Side-chain edits in a nanobody modelled against a RelE/ParE family toxin

The starting design was a nanobody (VHH) that lay across both helices and strands of its target, a type II toxin-antitoxin system RelE/ParE family toxin from Alicyclobacillaceae. Every structure and binding outcome described here was a prediction, unsupported by any measurement of affinity.

Target sequence: MREGGSSYDIVLYEDDRGNSEIADFLAQVAEDAAAGKKDAVTLKKQIDLNLELLKQAGTRIGKPYVDHIDGPIWELRPGRYRVLFVGWNGSHFVLLHHFMKSTQKTPRREIEKAKREYSQWVKSHGQ

Starting nanobody, numbered sequentially rather than by an antibody scheme: QVQLQESGGGLVQAGGSLRLSCAASGNTYSRYRMGWYRQAPGKEREFVAAIFSSGTTYYADSVKGRFTISRDNAKNTVYLQMNSLKPEDTAVYYCASGGRRYWGQGTQVTVSS

A model of the two together, with the target as the first chain:
């Protein structure tokens, strides 16, 4: 049963040993927010909003919440962070990894990392 | 805080079945992915199975077709149904969430010939 009334579900990328950088990042943000750290409280609210909008309407929500990057790669834009993601199997989005925004354009190294992550995901889970 | 408690381990004959449970508490993000790992004596902890909040699952090759992971979101509980057990499945089984950030204390599974 799908959680809530959303049109899409979110899944998190993990490597072939089950490690998930993005899951660890999200858990750390939630821990810091629960401890009352001001920046984390704000960031958590932004992430929650971005993920809820993505679950409801997919990439149709558009800027400023999401942006298309390269081929199947998209990005979420919570605060000063970016989360690269892809669509998968018509009903899911896979969050690949995060990085902190330092320039207007997404660095090439992050795009290439996302492509490798997506390739590994498809190898493990299919299309 | 996230707390994870495994149960359901025990001694079983080869070919038998066990069902493990993991009761979880925690924040919204820790519920996106729950997983099972196992550690045999003298070996490193290895991935067994994972389930996302959507219900999407995946498995290590060594357990595909024999183990089934499932979840009950209302109870915040994740299950591992282990069928056709082999002596090689003997290990301490750990529930994990938040990637590899949060772990339970483990439950022993012993499969005898």
């Amino acid at each position: 049963m799908r959680e809530g009334g959303s049109s899409y579900d979110i899944v998190l990328y993990e490597d072939d040993r089950g490690n998930s950088e993005i899951a660890d990042f999200l858990a750390q943000v939630a821990e810091d927010a629960a401890a009352g750290k001001k920046d984390a409280v704000t960031l958590k609210k932004q992430i929650d909003l971005n993920l809820e909008l993505l679950k409801q309407a997919g990439t149709r929500i558009g800027k400023p919440y999401v942006d298309h990057i390269d081929g199947p790669i998209w990005e979420l834009r919570p605060g000063r962070y970016r989360v690269l993601f892809v669509g998968w199997n018509g009903s899911h989005f896979v969050l690949l990894h995060h990085f902190m925004k330092s320039t207007q354009k997404t660095p090439r190294r992050e795009i290439e990392k996302a492509k490798r992550e997506y390739s590994q995901w498809v190898k493990s889970h299919g299309q | 805080q996230v707390q994870l408690q495994e149960s359901g381990g025990g001694l079983v004959q080869a070919g038998g079945s066990l069902r493990l449970s993991c009761a979880a508490s925690g924040n919204t993000y820790s519920r996106y992915r729950m997983g099972w790992y196992r550690q045999a004596p003298g070996k490193e902890r290895e991935f067994v199975a994972a389930i996302f909040s959507s219900g999407t699952t995946y498995y290590a090759d060594s357990v595909k077709g024999r183990f089934t992971i499932s979840r009950d979101n209302a109870k915040n509980t994740v299950y591992l149904q282990m069928n056709s057990l082999k002596p090689e499945d003997t290990a301490v089984y750990y529930c994990a969430s938040g990637g590899r950030r949060y772990w339970g204390q483990g439950t022993q599974v012993t499969v005898s010939s």

In CDR1, Y29 rested among the target's helical residues L26, A30, K44 and I47, Y32 met L12 and L51, and R33 formed a salt bridge with E14. CDR2 covered the target's strand residues around V11 and reached W121 and H125. In CDR3, R101 and Y102 faced the target helix bearing D24, Q28 and E31. This was the first working design, and each variant was made from and compared with the best design at the time.

1. With Y32W in CDR1, the modelled interface improved greatly. The tyrosine had touched the target's L12 and L51; tryptophan kept these, reached I10 and L26, and hydrogen-bonded to the I10 backbone. The larger ring probably filled this hydrophobic site between strand and helices more completely. Although the binder's R100 lost a hydrogen bond to the target's N19, the variant became the working design.

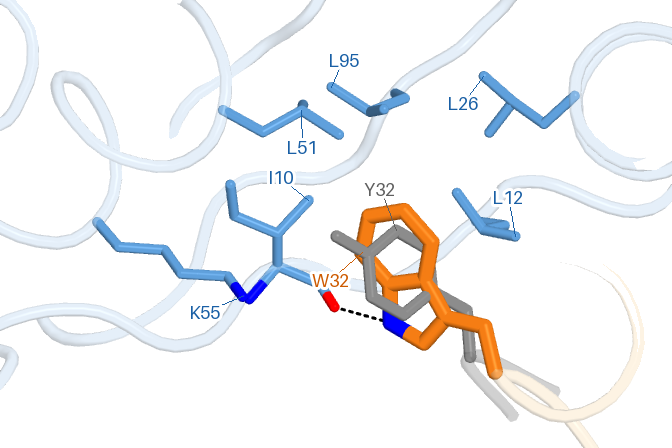
Y32W beside target I10, L12, L26 and L51, with the old side chain gray, the new one orange and target residues blue. These views use one predicted model apiece and draw its polar contacts as dashes; the discussion ignores those that don't recur across predictions.

2. G99S in CDR3 was computed to be strongly unfavorable. Glycine had only grazed the target's G18, S20 and A23, whereas serine hydrogen-bonded to the G18 backbone. That added bond does not explain the result; the loop may have needed glycine's small size or backbone freedom.

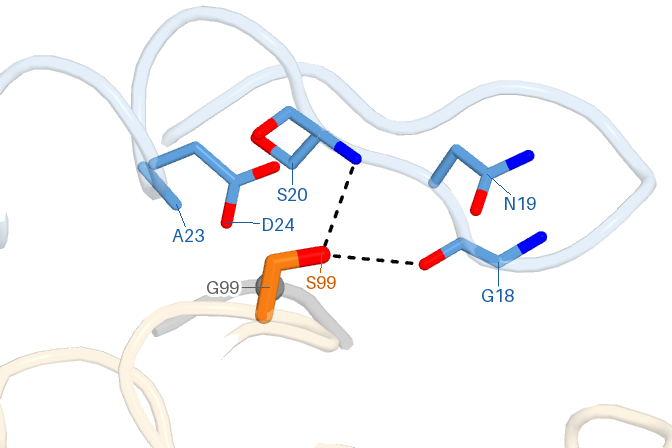
G99S beside target G18, S20 and A23.

3. When T56R in CDR2 was combined with R101Y in CDR3, the modelled interface deteriorated sharply, and the binder could not be placed reliably. T56 had touched the target's V11 and hydrogen-bonded to H92, while R101 had formed salt bridges with D24 and E31. Tyrosine cannot supply that charge, and arginine is much longer than threonine, so either edit could have been responsible.

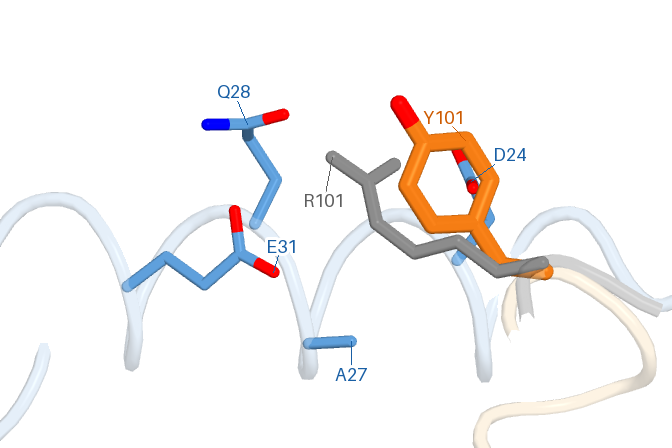
R101Y laid onto the earlier design's pose, with target D24, Q28 and E31.

4. The CDR3 edit G98Q was computed to be highly unfavorable. Glycine had made only glancing contact with the target's A23 and D24, while glutamine reached L12 and hydrogen-bonded to its backbone. CDR2 gained contacts, but the binder's Y29 lost the target's K44 and I47, and W32 lost its bond to I10. Accommodating the new side chain apparently unsettled CDR1.

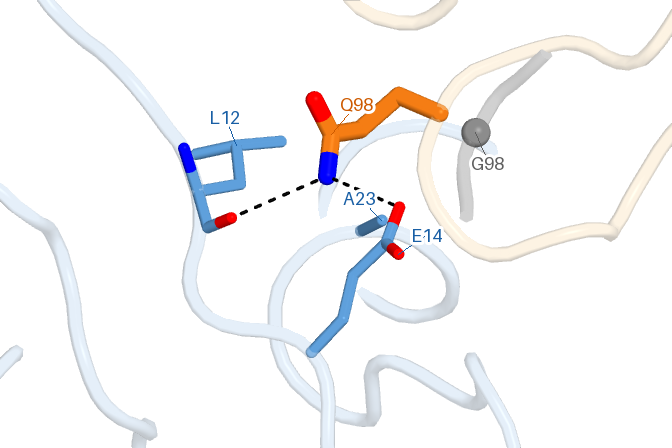
G98Q near target L12 and A23, with the old binder laid onto the new pose.

5. Y58F in CDR2 improved the modelled interface. Phenylalanine retained the tyrosine's contacts with the target's W88, W121 and H125 and added V11. In the working design the hydroxyl had no hydrogen bond to the target, so removing it plausibly spared the cost of burying a polar group in a largely aromatic patch. F58 was carried forward.

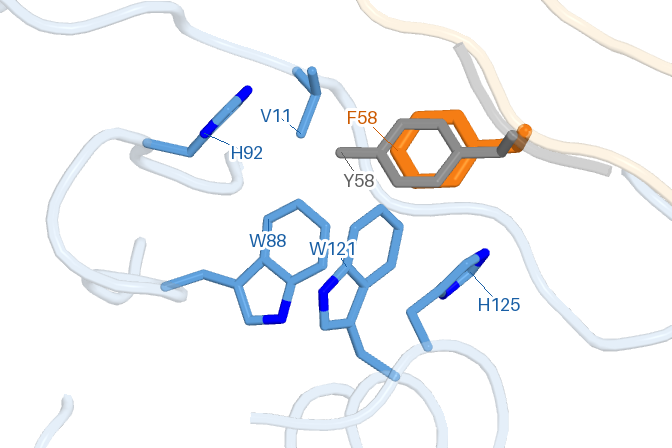
Y58F among target V11, W88, W121 and H125.

6. Pairing F58M with G99L made the modelled interface deteriorate severely, leaving the binding mode uncertain. F58 had lain against the target's V11, W88, W121 and H125, and the backbone of G99 had hydrogen-bonded to S20 and D24. Methionine lacks a flat ring, and leucine may have crowded a close backbone approach, but their effects could not be separated.

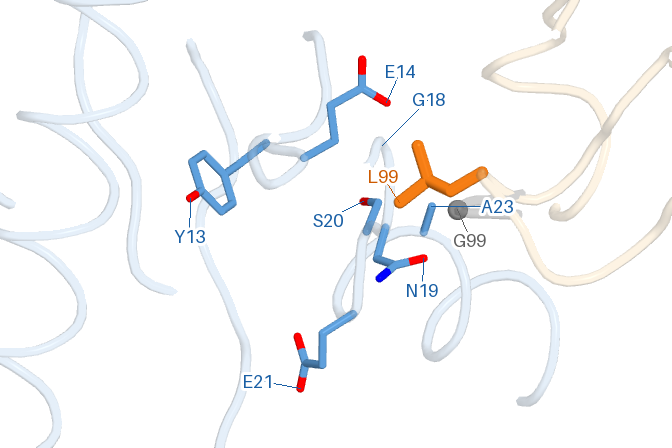
G99L laid onto the earlier design's pose, with target G18, S20 and A23.

7. Together, F52I in CDR2 and R101K were computed to be very unfavorable. Isoleucine kept the phenylalanine's contact with the target's V11 but not with L12. Lysine still touched D24, yet lacked arginine's hydrogen bond to Q28 and salt bridge to E31. Positive charge alone thus did not preserve those contacts, although the outcome belonged to both edits.

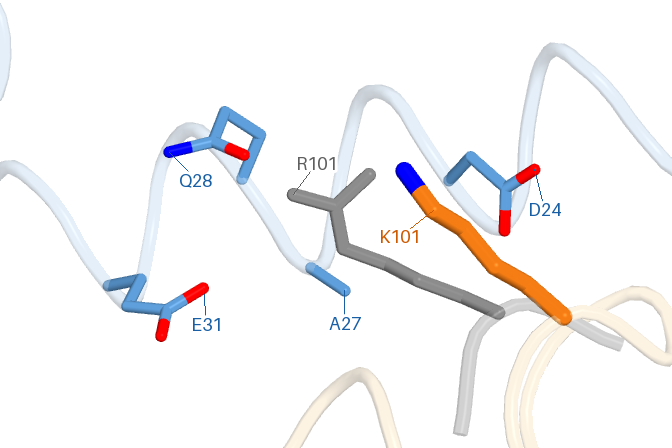
R101K facing target D24, Q28 and E31.

8. R101N alone caused a large deterioration in the modelled interface, and no dependable placement emerged. Arginine had extended along the target's D24 and Q28 to pair with E31. Asparagine, short and neutral, presumably offered neither the reach nor the charge suited to this acidic helix face.

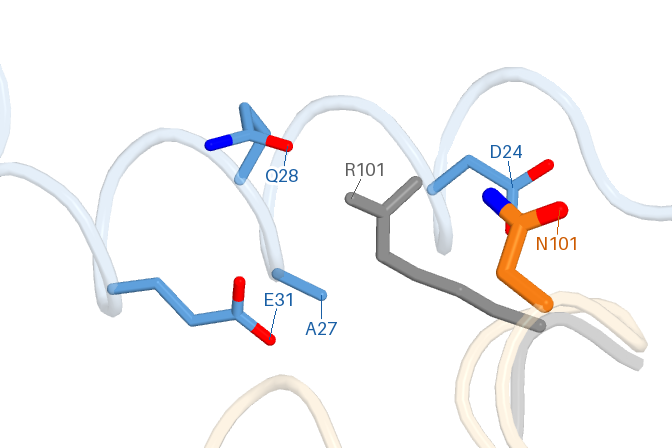
R101N with target D24, Q28 and E31.

9. The computed effect of F58L was also strongly unfavorable. Phenylalanine had sat against the target's V11, W88, W121 and H125, but with leucine the complex had no well-defined arrangement. Since tyrosine had been tolerated here, the patch seemed to need an aromatic ring rather than hydrophobicity alone.

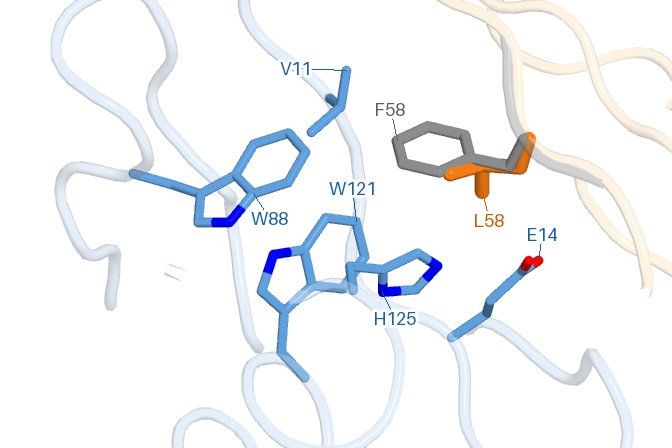
F58L laid onto the earlier design's pose, with target V11, W88, W121 and H125.

10. With F52W, the modelled interface deteriorated. Tryptophan preserved the contacts with the target's V11 and L12, added E14 and W121, and hydrogen-bonded to the L12 backbone. However, the binder's F58 lost W88 and W121, suggesting that the bulkier ring gained ground at its neighbor's expense. The working design kept F52.

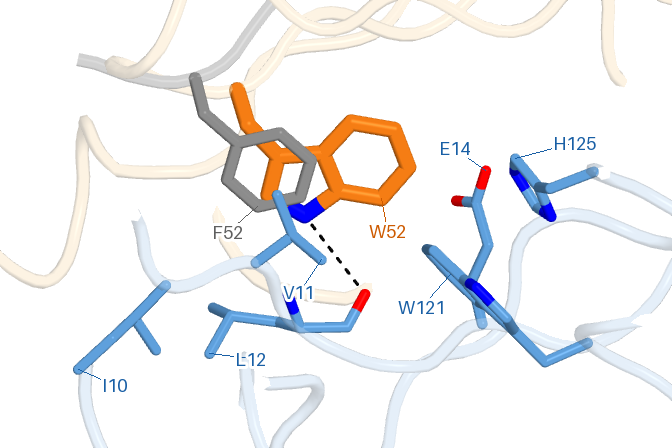
F52W beside target V11, L12, E14 and W121.

11. F58Q proved markedly unfavorable in the computation. Of the phenylalanine's partners on the target, glutamine held H125 but lost V11, W88 and W121. The binder's nearby T56 also parted from V11 and H92. A flexible polar side chain appeared unable to hold this part of CDR2 against the aromatic patch.

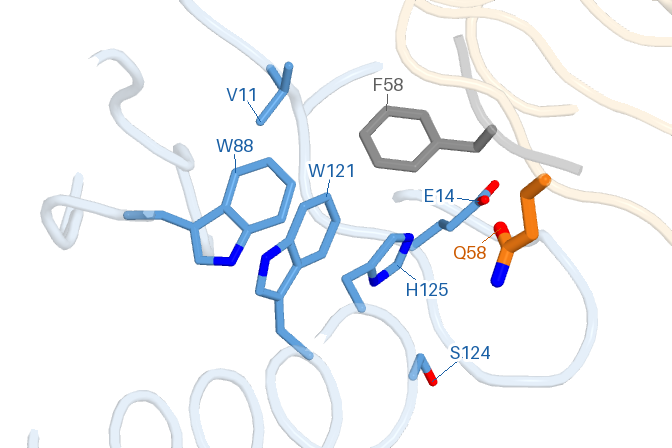
F58Q with target V11, W88, W121 and H125.

12. The CDR1 pair T28E and R31L improved the modelled interface. Neither original residue had touched the target consistently, nor did the new leucine, but E28 formed a salt bridge with the target's K44, despite lying near the like-charged D48. Elsewhere, the binder's R101 regained a salt bridge with D24, and framework Y37 lost its bond to the G18 backbone. The K44 pairing was a plausible cause, though neither edit was tested alone. Both entered the working design.

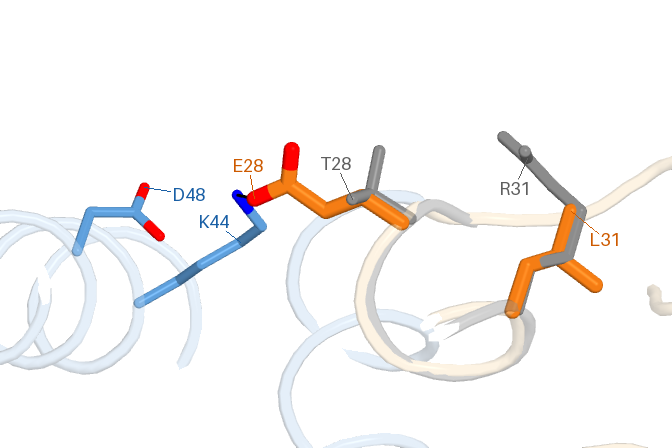
T28E and R31L, with target K44 and D48.

13. Introducing S54Y in CDR2 with G99L was computed to be strongly unfavorable. Serine had touched the target's D9, whereas tyrosine lay against V11 and hydrogen-bonded to E14; leucine met D24. The binder settled differently, with W32 losing L51 and its bond to I10, and Y29 losing its bond to the D48 backbone. Added bulk at either position may have pushed CDR1 out of place.

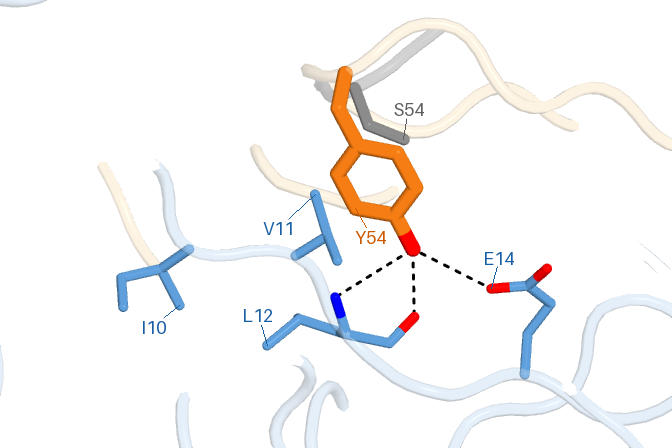
S54Y near target V11 and E14, with the old binder laid onto the new pose.

14. After T56A, the modelled interface deteriorated substantially. Threonine had contacted the target's V11 and H92 and hydrogen-bonded to the histidine, while alanine merely brushed V11. Contacts changed elsewhere too, including loss of the salt bridge from the binder's R101 to D24. Threonine's combination of methyl and hydroxyl probably suited this partly polar strand surface.

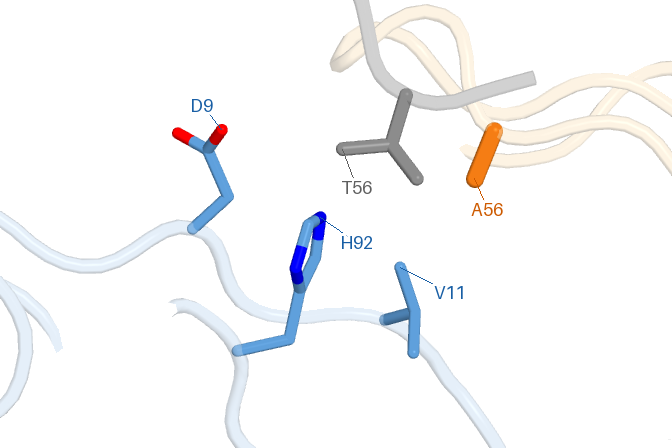
T56A beside target V11 and H92.

15. The reversion W32Y was computed to be highly unfavorable. Tyrosine retained the hydrogen bond to the target's I10 backbone and the contact with L12, but no longer packed against I10, L26 or L51. Because the bond survived, tryptophan's advantage most likely came from its broader nonpolar surface.

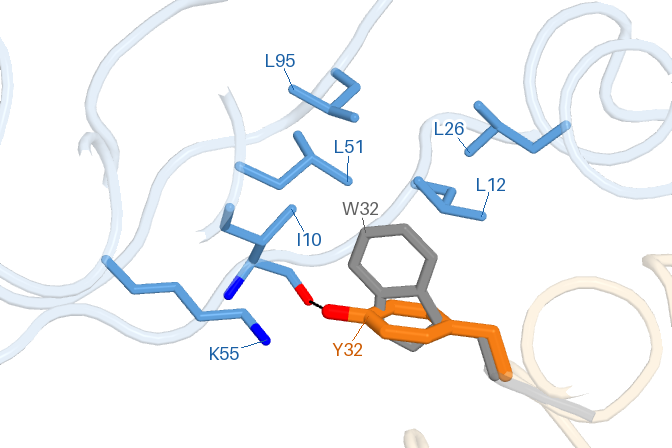
W32Y among target I10, L12, L26 and L51.

16. A large deterioration of the modelled interface followed W32L with R33Y. Leucine touched only the target's I10, without the backbone hydrogen bond, and tyrosine found no lasting partner in place of arginine's salt bridge with E14. The binder moved, its F52 leaving L12 for D9 and H92. Lost hydrophobic bulk and lost charge could both have contributed.

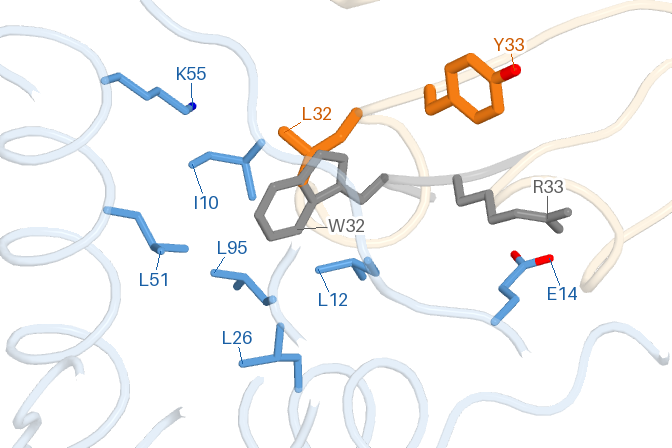
W32L and R33Y, with target I10, L12, E14, L26 and L51.

17. Combining W32Y with R101K was computed to be very unfavorable. Tyrosine kept only the target's L12, and lysine touched D24 without arginine's salt bridges to D24 and E31 or its hydrogen bond to Q28. As W32Y alone had already been damaging, lysine's share remained unknown.

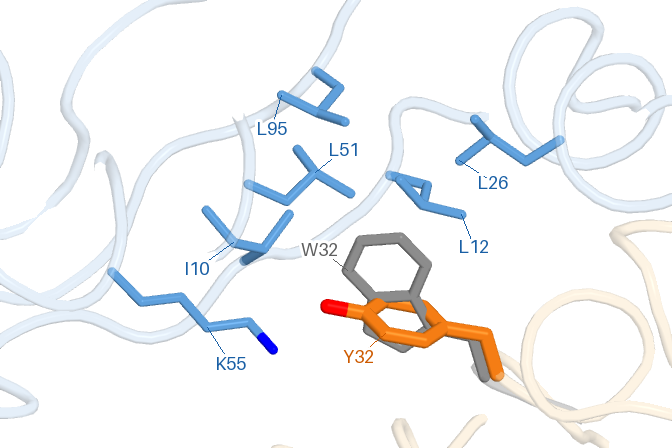
W32Y with target I10, L12, L26 and L51.

18. Y29W in CDR1 made the modelled interface deteriorate greatly. Tyrosine had fitted among the target's L26, A30, K44, I47 and L51, hydrogen-bonding to D48 and its backbone. Tryptophan kept L26 and L51 but turned to L12 and A27, leaving D48 behind. The binder was repositioned and its W32 lost I10 and L26, suggesting that the two large rings competed for space.

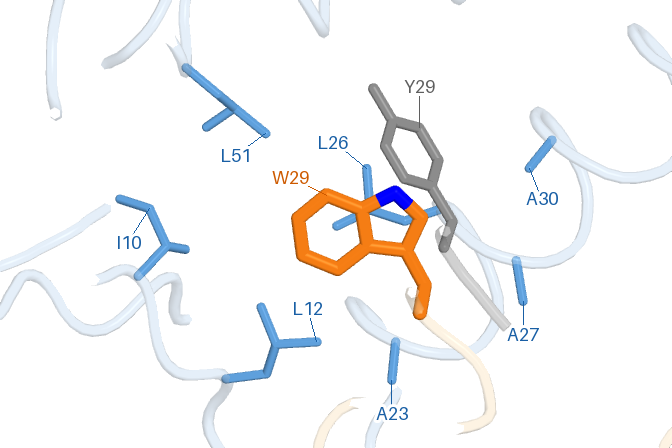
Y29W near target L12, L26, A27 and L51.

The best design overall was the variant from paragraph 12, carrying T28E, R31L, Y32W and Y58F. Its interface was modelled with confidence and was computed to be much more favorable than that of the starting design.

Final sequence: QVQLQESGGGLVQAGGSLRLSCAASGNEYSLWRMGWYRQAPGKEREFVAAIFSSGTTFYADSVKGRFTISRDNAKNTVYLQMNSLKPEDTAVYYCASGGRRYWGQGTQVTVSS

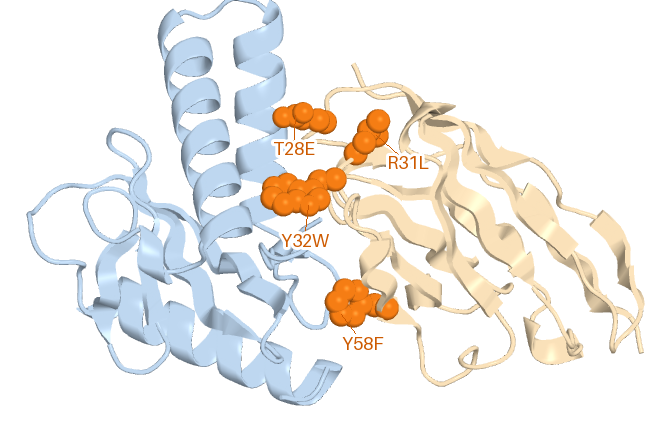
The final complex, with the target pale blue, the binder pale orange and the side chains that differ from the start as orange spheres.

Against this target, the predictions favored a binder anchored by well-fitted aromatic rings: tryptophan at 32 in the target's I10, L12, L26 and L51 site, tyrosine at 29 bonding to D48, phenylalanine at 52 over V11 and L12, and phenylalanine at 58 against W88, W121 and H125. Around these, they favored threonine at 56 for the target's H92 and arginine at 101 for D24, Q28 and E31. Arginine at 33 opposite E14, glutamate at 28 opposite K44 and a small serine at 54 fitted the pattern, though none was tested in isolation. They argued against smaller side chains at 32, 56 or 101, nonaromatic ones at 58, tryptophan at 29 or 52, and added bulk at glycines 98 and 99. New contacts were generally predicted to help only when the existing anchors stayed in place.